# Minibinder design against a putative isochorismatase family protein

The target is a putative isochorismatase family protein from Euryarchaeota.

Target sequence: MPKRSNLSPKRSALIVVDMQNDFCMKEGALYIKGAEEIFGNTRKAIEEARISKVKVIFTQDWHEEDDPEFDIWPKHCVRDTWGSEIIEVLGLSKEDHKIKKRKYSAFFGTDLDLFLKENGIEDLVICGVMTNICVLHTAGDASMRGYNVFILKDCVKAPSDYEEEYALKHMENVFNAKVIRSDEI

Starting binder: SREEVKEFDVALLGNPAFQELLSVYGKAKKDVKDNKDPKVKAEGRRIVAAIKEIFQVIDKLREMLRAAQ

Computed backbone of the complex, before any changes:
Amino acid sequence: MPKRSNLSPKRSALIVVDMQNDFCMKEGALYIKGAEEIFGNTRKAIEEARISKVKVIFTQDWHEEDDPEFDIWPKHCVRDTWGSEIIEVLGLSKEDHKIKKRKYSAFFGTDLDLFLKENGIEDLVICGVMTNICVLHTAGDASMRGYNVFILKDCVKAPSDYEEEYALKHMENVFNAKVIRSDEI
Amino acid sequence: SREEVKEFDVALLGNPAFQELLSVYGKAKKDVKDNKDPKVKAEGRRIVAAIKEIFQVIDKLREMLRAAQ
């Protein structure tokens, strides 16, 4: 597959969505079966982004103990707990920007859009979890804000094959996202 | 080489035995951070320390692969 050469490192950012212990580790409150399958590809994508001087942004669900979201979901990613920490195997760097969020979209109530604008970012490469929730909603907000959206299909994970496939098609068909493999960038 | 390190990491993180090691490590780290029982936290710290030695070896192998070409 030929490399997509229209991505400029200076105008691109890699957004790693919610790769946190509560979602990705078997001991996590909302563990996604098979989350481990994307660890290697995601780590590789992060390393490639750093080598190419592409901004790397990590998002984190970051809830208070009494967050209303827990009426729907089990308590998870409570601030300052093991569950809220980004998984160690991704090799987080001090230079990586971190976005703490309380809602599904990484844009909602955060400084993400400001950070992207300040750095002249136009192209967003998105990976992480869950494909059908925080990835989907972040991609939707990005699309509506005029960013060019790329989804790394081998670096995202949903709780089921159906939810994964549907979310990828939805982002492609409805948000005009480019659904690609991590080795295509 | 960088490429060898990338392939090493993909193979390692996809390996079922290593994934089991990560599960044991994760439980131990959760116990250290979140558990209120001092005896559980102390056992967690011992397990974390033991597994960190394995990660140090893996890091050294990564550096050797990076330097090798």

All structures and binding effects described here are computed, not observed in experiments.

## Around target W82, V89 and E27

Step 1 makes the mutation G26A in binder helix 2, where the glycine only grazes target M25, E27 and W82. With G26A in place, the target is predicted to be engaged about as well as by the starting design, which remains the reference, meaning the best design so far. The variant cannot be placed reliably, so it is unclear how the added methyl group fits.

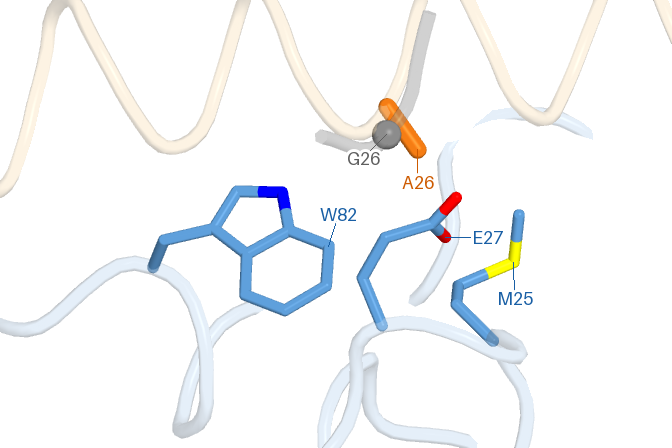
G26A beside target M25, E27 and W82, with the old side chain in gray, the new one in orange and target residues in blue. The close-ups each come from a single predicted structure, whose polar contacts are dashed; the text follows the consensus of the predictions, so the two can differ.

Step 2 is L22G, at a helix 2 leucine that rests against target V89. Bearing this mutation, the binder is expected to bind less strongly, and the reference stands. Its binding geometry is uncertain, but glycine probably both forfeits the hydrophobic contact and loosens the helix.

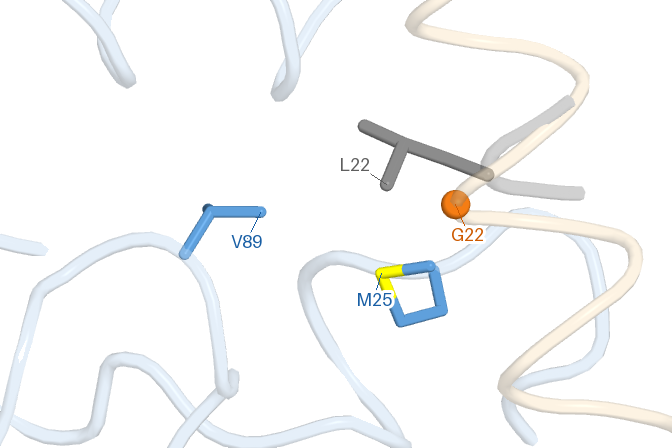
L22G, laid onto the earlier design's pose, with target M25 and V89.

Step 3 combines L13I and R62K. Binder L13, in helix 1, nestles among target F39, G40, R43 and V89, while binder R62, in helix 3, lies near the similarly charged target R43. The double mutant underperforms the reference in prediction and is set aside. No dependable pose emerges. Isoleucine branches closer to the backbone and may fit this site poorly, though its effect cannot be separated from that of R62K.

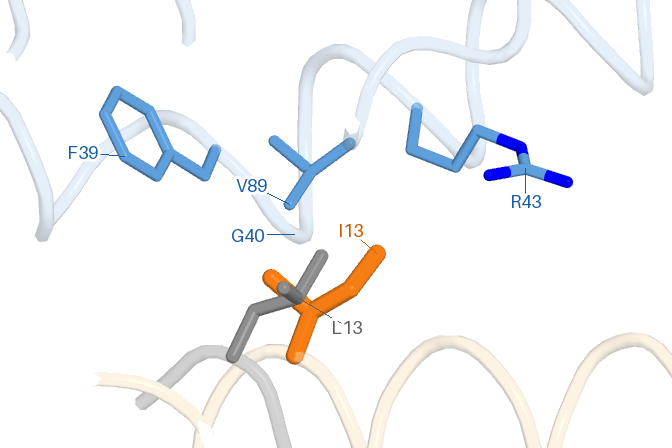
L13I with target F39, G40, R43 and V89.

Step 4 is K27H, replacing a helix 2 lysine that lies against target E27. The variant looks like a worse binder in the model and is not kept. Its placement is unresolved, but a shorter, mostly neutral histidine plausibly suits this acidic neighbor less well than lysine.

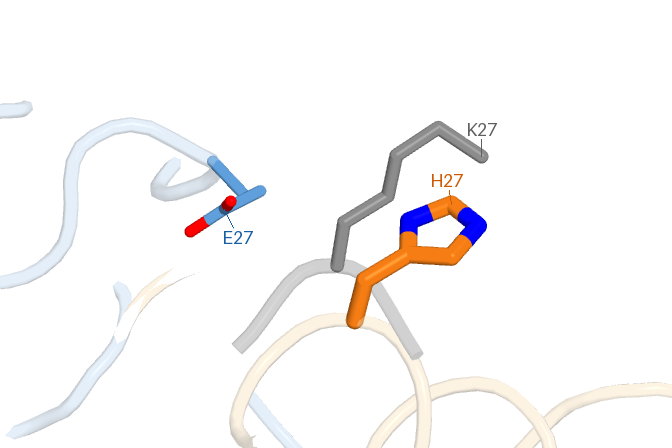
K27H next to target E27.

## Along binder helices 1 and 2

Step 5 is K6L in helix 1. The lysine touches target K44 and E48 and forms a salt bridge with the latter. With K6L in place, predicted engagement is far better, and this design becomes the reference. L6 lies against target K44 and E47, and binder V10 gains contact with target K44. Leucine probably covers the hydrocarbon stems of these charged side chains without bringing a positive charge near K44, which appears to outweigh the lost salt bridge.

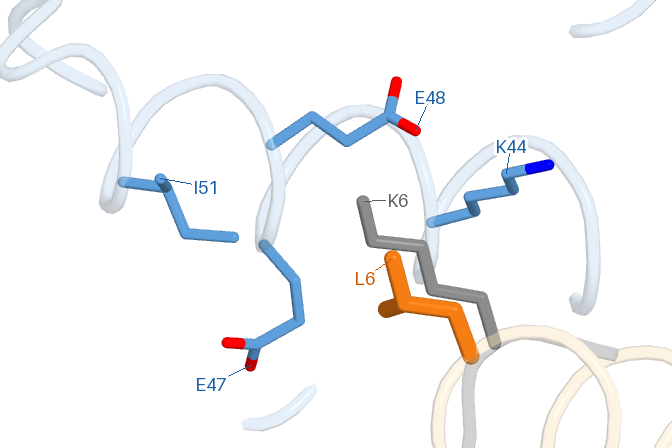
K6L among target K44, E47, E48 and I51.

Step 6 is Y25W in helix 2, where the tyrosine leans on target E88 and hydrogen-bonds to it. The binder is predicted to bind with essentially unchanged strength, so Y25 stays. Tryptophan still touches target E88, but the hydrogen bond disappears, as does the contact between binder V10 and target K44. Neither seems essential.

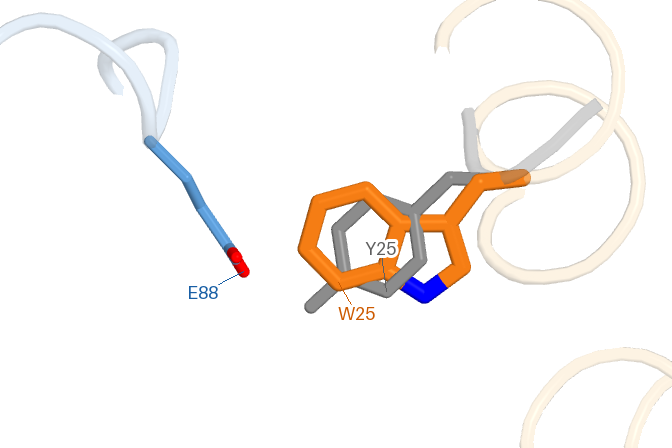
Y25W against target E88.

Step 7 is S23L, at a helix 2 serine that hydrogen-bonds to target E27. The binder bearing S23L falls far short of the reference in prediction and is dropped. It has no trustworthy pose. Leucine cannot form side-chain hydrogen bonds and may be too bulky and nonpolar for this stretch of target loop.

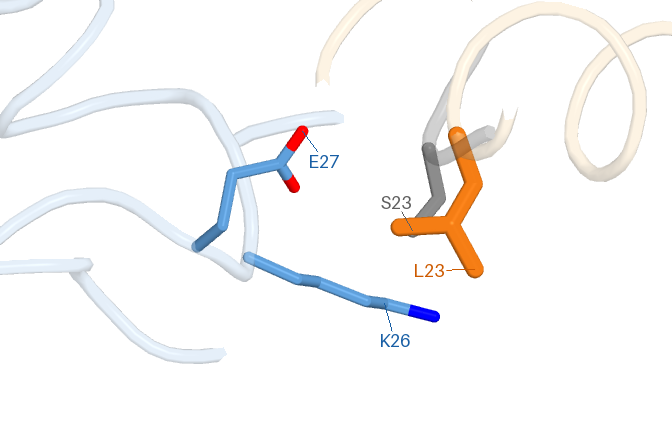
S23L near target K26 and E27.

Step 8 is G26W, at the binder glycine that now just brushes target E27 and W82. This variant looks like a far worse binder computationally, and the glycine is retained. The model offers no firm placement. Since alanine was tolerated, a reasonable inference is that there is room for a methyl group but not an indole ring.

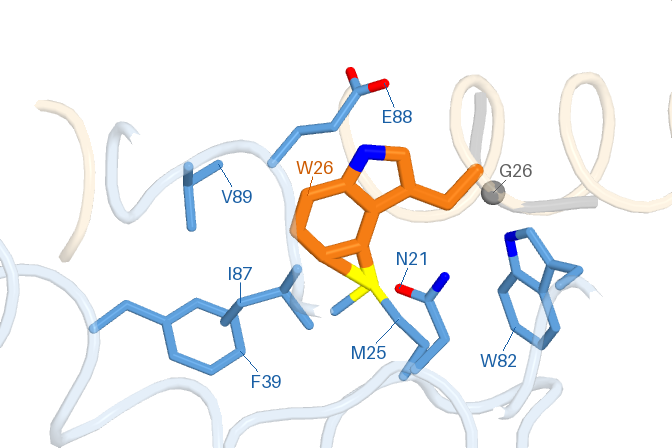
G26W with target N21, M25, F39, W82, I87, E88 and V89.

Step 9 pairs R2K with K29I. Binder R2, in helix 1, touches target I51, and binder K29, in helix 2, forms a salt bridge with target E88. With both mutations in place, modelled engagement is far worse, and neither is kept. The pose is uncertain. Isoleucine cannot make the salt bridge and lysine has less reach than arginine, so either could contribute.

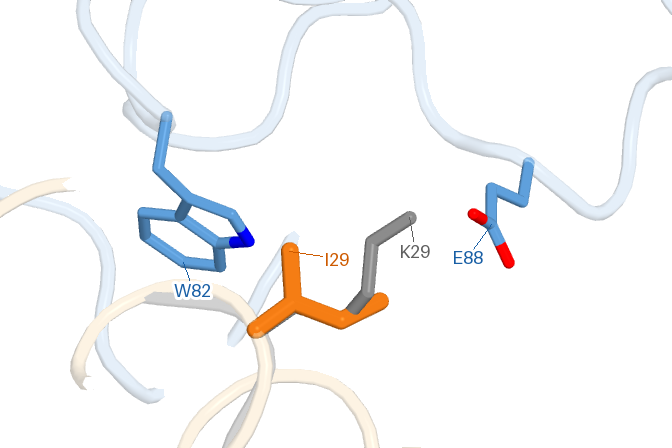
K29I with target W82 and E88.

Step 10 combines L13Q and S23D, changing the leucine that sits among target F39, G40, R43 and V89 and the serine bonded to target E27. The binder is expected to bind far less strongly, and the reference holds. No reliable geometry is available. Glutamine would bring a polar group into a largely nonpolar site, and aspartate could repel target E27, but their shares of the loss are unknown.

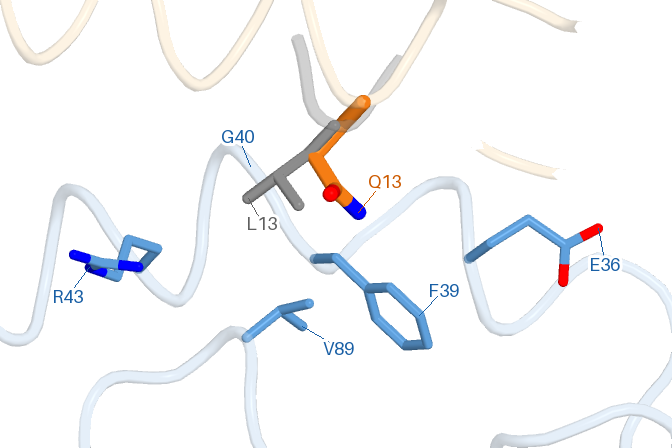
L13Q with target E36, F39, G40, R43 and V89.

## Facing target K44, K26 and E88

Step 11 is L6Y, replacing the binder leucine that lies on target K44 and E47. The variant is predicted to underperform the reference, so leucine stays. Y6 keeps the contact with target K44 and hydrogen-bonds to target N41, but its neighbors suffer. Binder D9 loses its packing against target R43 and comes near the like charge of target E47, while binder V10 and L13 lose target K44 and G40, respectively. The large ring probably shifts helix 1, costing more than the hydrogen bond returns.

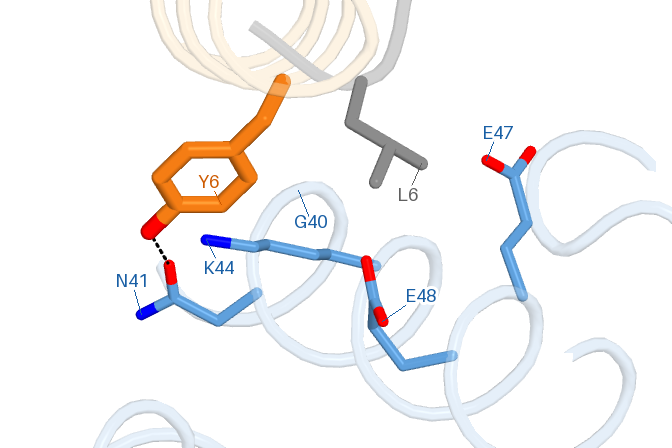
L6Y with target G40, N41, K44, E47 and E48.

Step 12 is S23N, again at the serine hydrogen-bonded to target E27. The variant looks like a better binder in the model and becomes the reference. N23 settles against target K26 in place of the bond to E27. A neutral amide seems to suit this loop, offering more reach than serine and the polarity that leucine lacks, without the charge of aspartate.

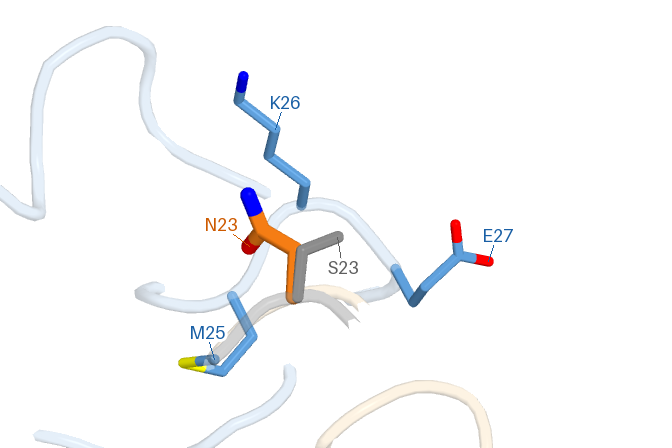
S23N beside target M25, K26 and E27.

Step 13 is K29E, reversing the charge of the binder lysine that pairs with target E88. With K29E in place, the target is predicted to be engaged less well, and lysine is retained. E29 touches target W82 but sits close to the negative E88. Elsewhere, binder L6 picks up target E48 and binder V10 loses target G40. Trading attraction for repulsion is the likely cause of the decline.

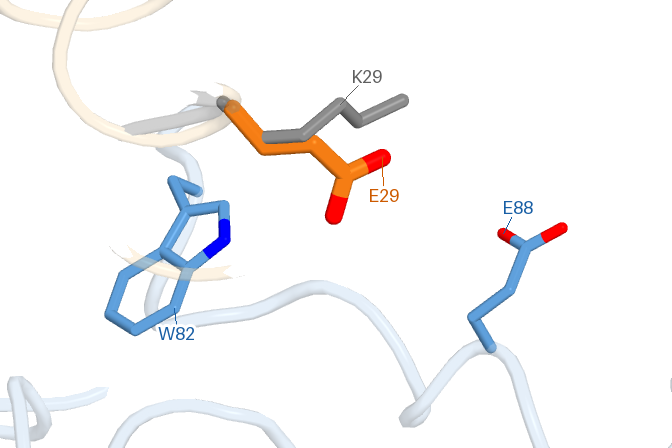
K29E with target W82 and E88.

Step 14 combines R2K and L6V in helix 1, where the arginine touches target I51 and the leucine touches target K44 and E47. Predicted binding is far weaker, and both mutations are discarded. K2 makes no lasting contact, and V6 reaches only target K44, suggesting that shorter side chains loosen this end of the helix. R2K has now appeared in two large losses, but never alone, so its role is unproven.

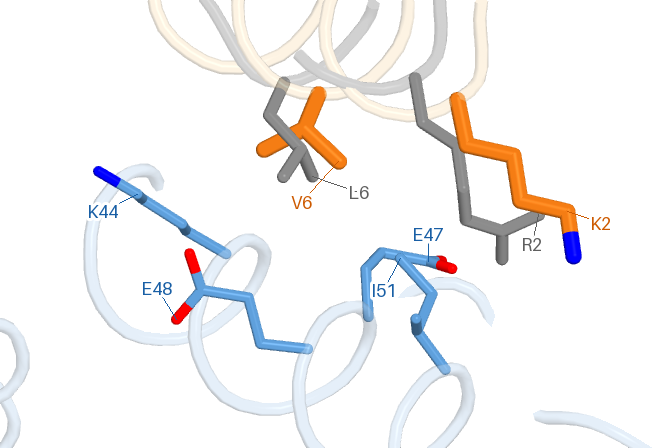
L6V and R2K with target K44, E47, E48 and I51.

## Near target E36, F39 and R43

Step 15 pairs Q19I with Q69P. Binder Q19, in helix 2, rests on target E36, while Q69, at the binder's C-terminus, has no persistent contact. The double mutant outperforms the reference in prediction and replaces it. I19 touches target F39 as well as E36, and P69 stays clear of the target. Binder L6 gains target R43, and binder V10 loses target G40. Hydrophobic contact with F39 is a plausible source of the gain, although neither mutation is tested alone.

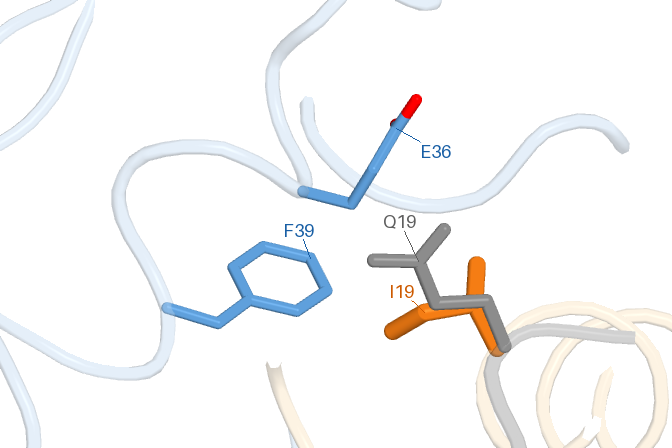
Q19I against target E36 and F39.

Step 16 is D9N, at a helix 1 aspartate that forms a salt bridge with target R43. The variant looks like a worse binder computationally, so D9 stays. N9 still touches R43 but cannot pair with its charge. Binder R2 also loses a salt bridge to target E47, and binder L6 and I19 lose target R43 and F39, respectively. Binder V10 regains target K44, and binder Y25 regains its packing and hydrogen bond with target E88, apparently without compensating. The charge at position 9 probably helps hold helix 1 in place.

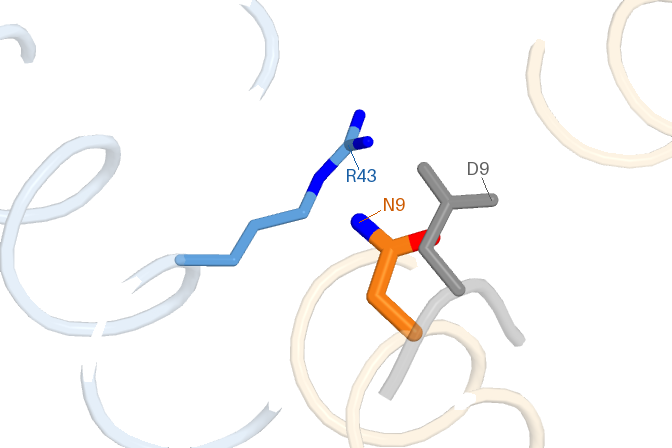
D9N next to target R43.

## The interface as a whole

The best design comes from step 15 and carries K6L, Q19I, S23N and Q69P. It is predicted to bind far better than the starting design, with a confidently modelled interface.

Final binder: SREEVLEFDVALLGNPAFIELLNVYGKAKKDVKDNKDPKVKAEGRRIVAAIKEIFQVIDKLREMLRAAP

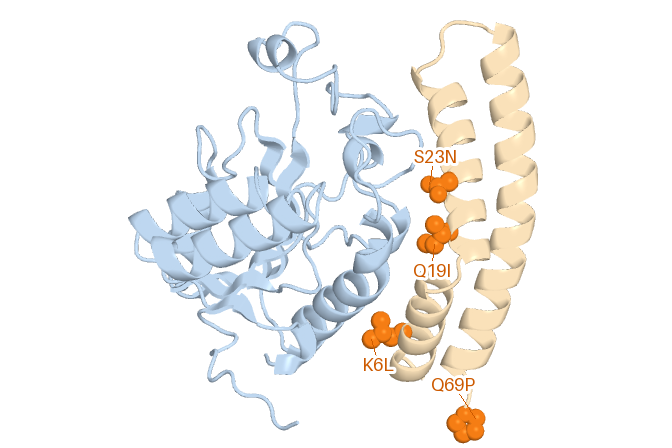
The final complex, with the target in pale blue, the binder in pale orange and side chains that differ from the start as orange spheres.

On binder helix 1, the predictions favor leucine at position 6, spanning target R43, K44 and E47, over lysine or tyrosine. They also favor an acidic residue at position 9, paired with target R43. Binder R2, bridging to target E47, and L13, among target F39, G40, R43 and V89, look worth keeping, though both were changed only in combinations.

On helix 2, the predictions favor leucine at position 22 against target V89 and, less certainly, isoleucine at 19 against target F39. Position 23 prefers a neutral polar side chain, with asparagine hydrogen-bonding to the backbone of target K26 in the final model. Position 26 should stay small, as its backbone hydrogen-bonds to target W82, while position 25 accepts tyrosine or tryptophan. Lysines are favored at 27 and 29, facing target E27 and E88. Binder K30, K33 and D34 complete the interface around target E27, T81, W82 and E85, but are untested.

The predictions argue against large aromatic rings at binder positions 6 and 26, glycine at 22, leucine at 23, and removing or reversing the charges that complement the target at 9, 27 and 29.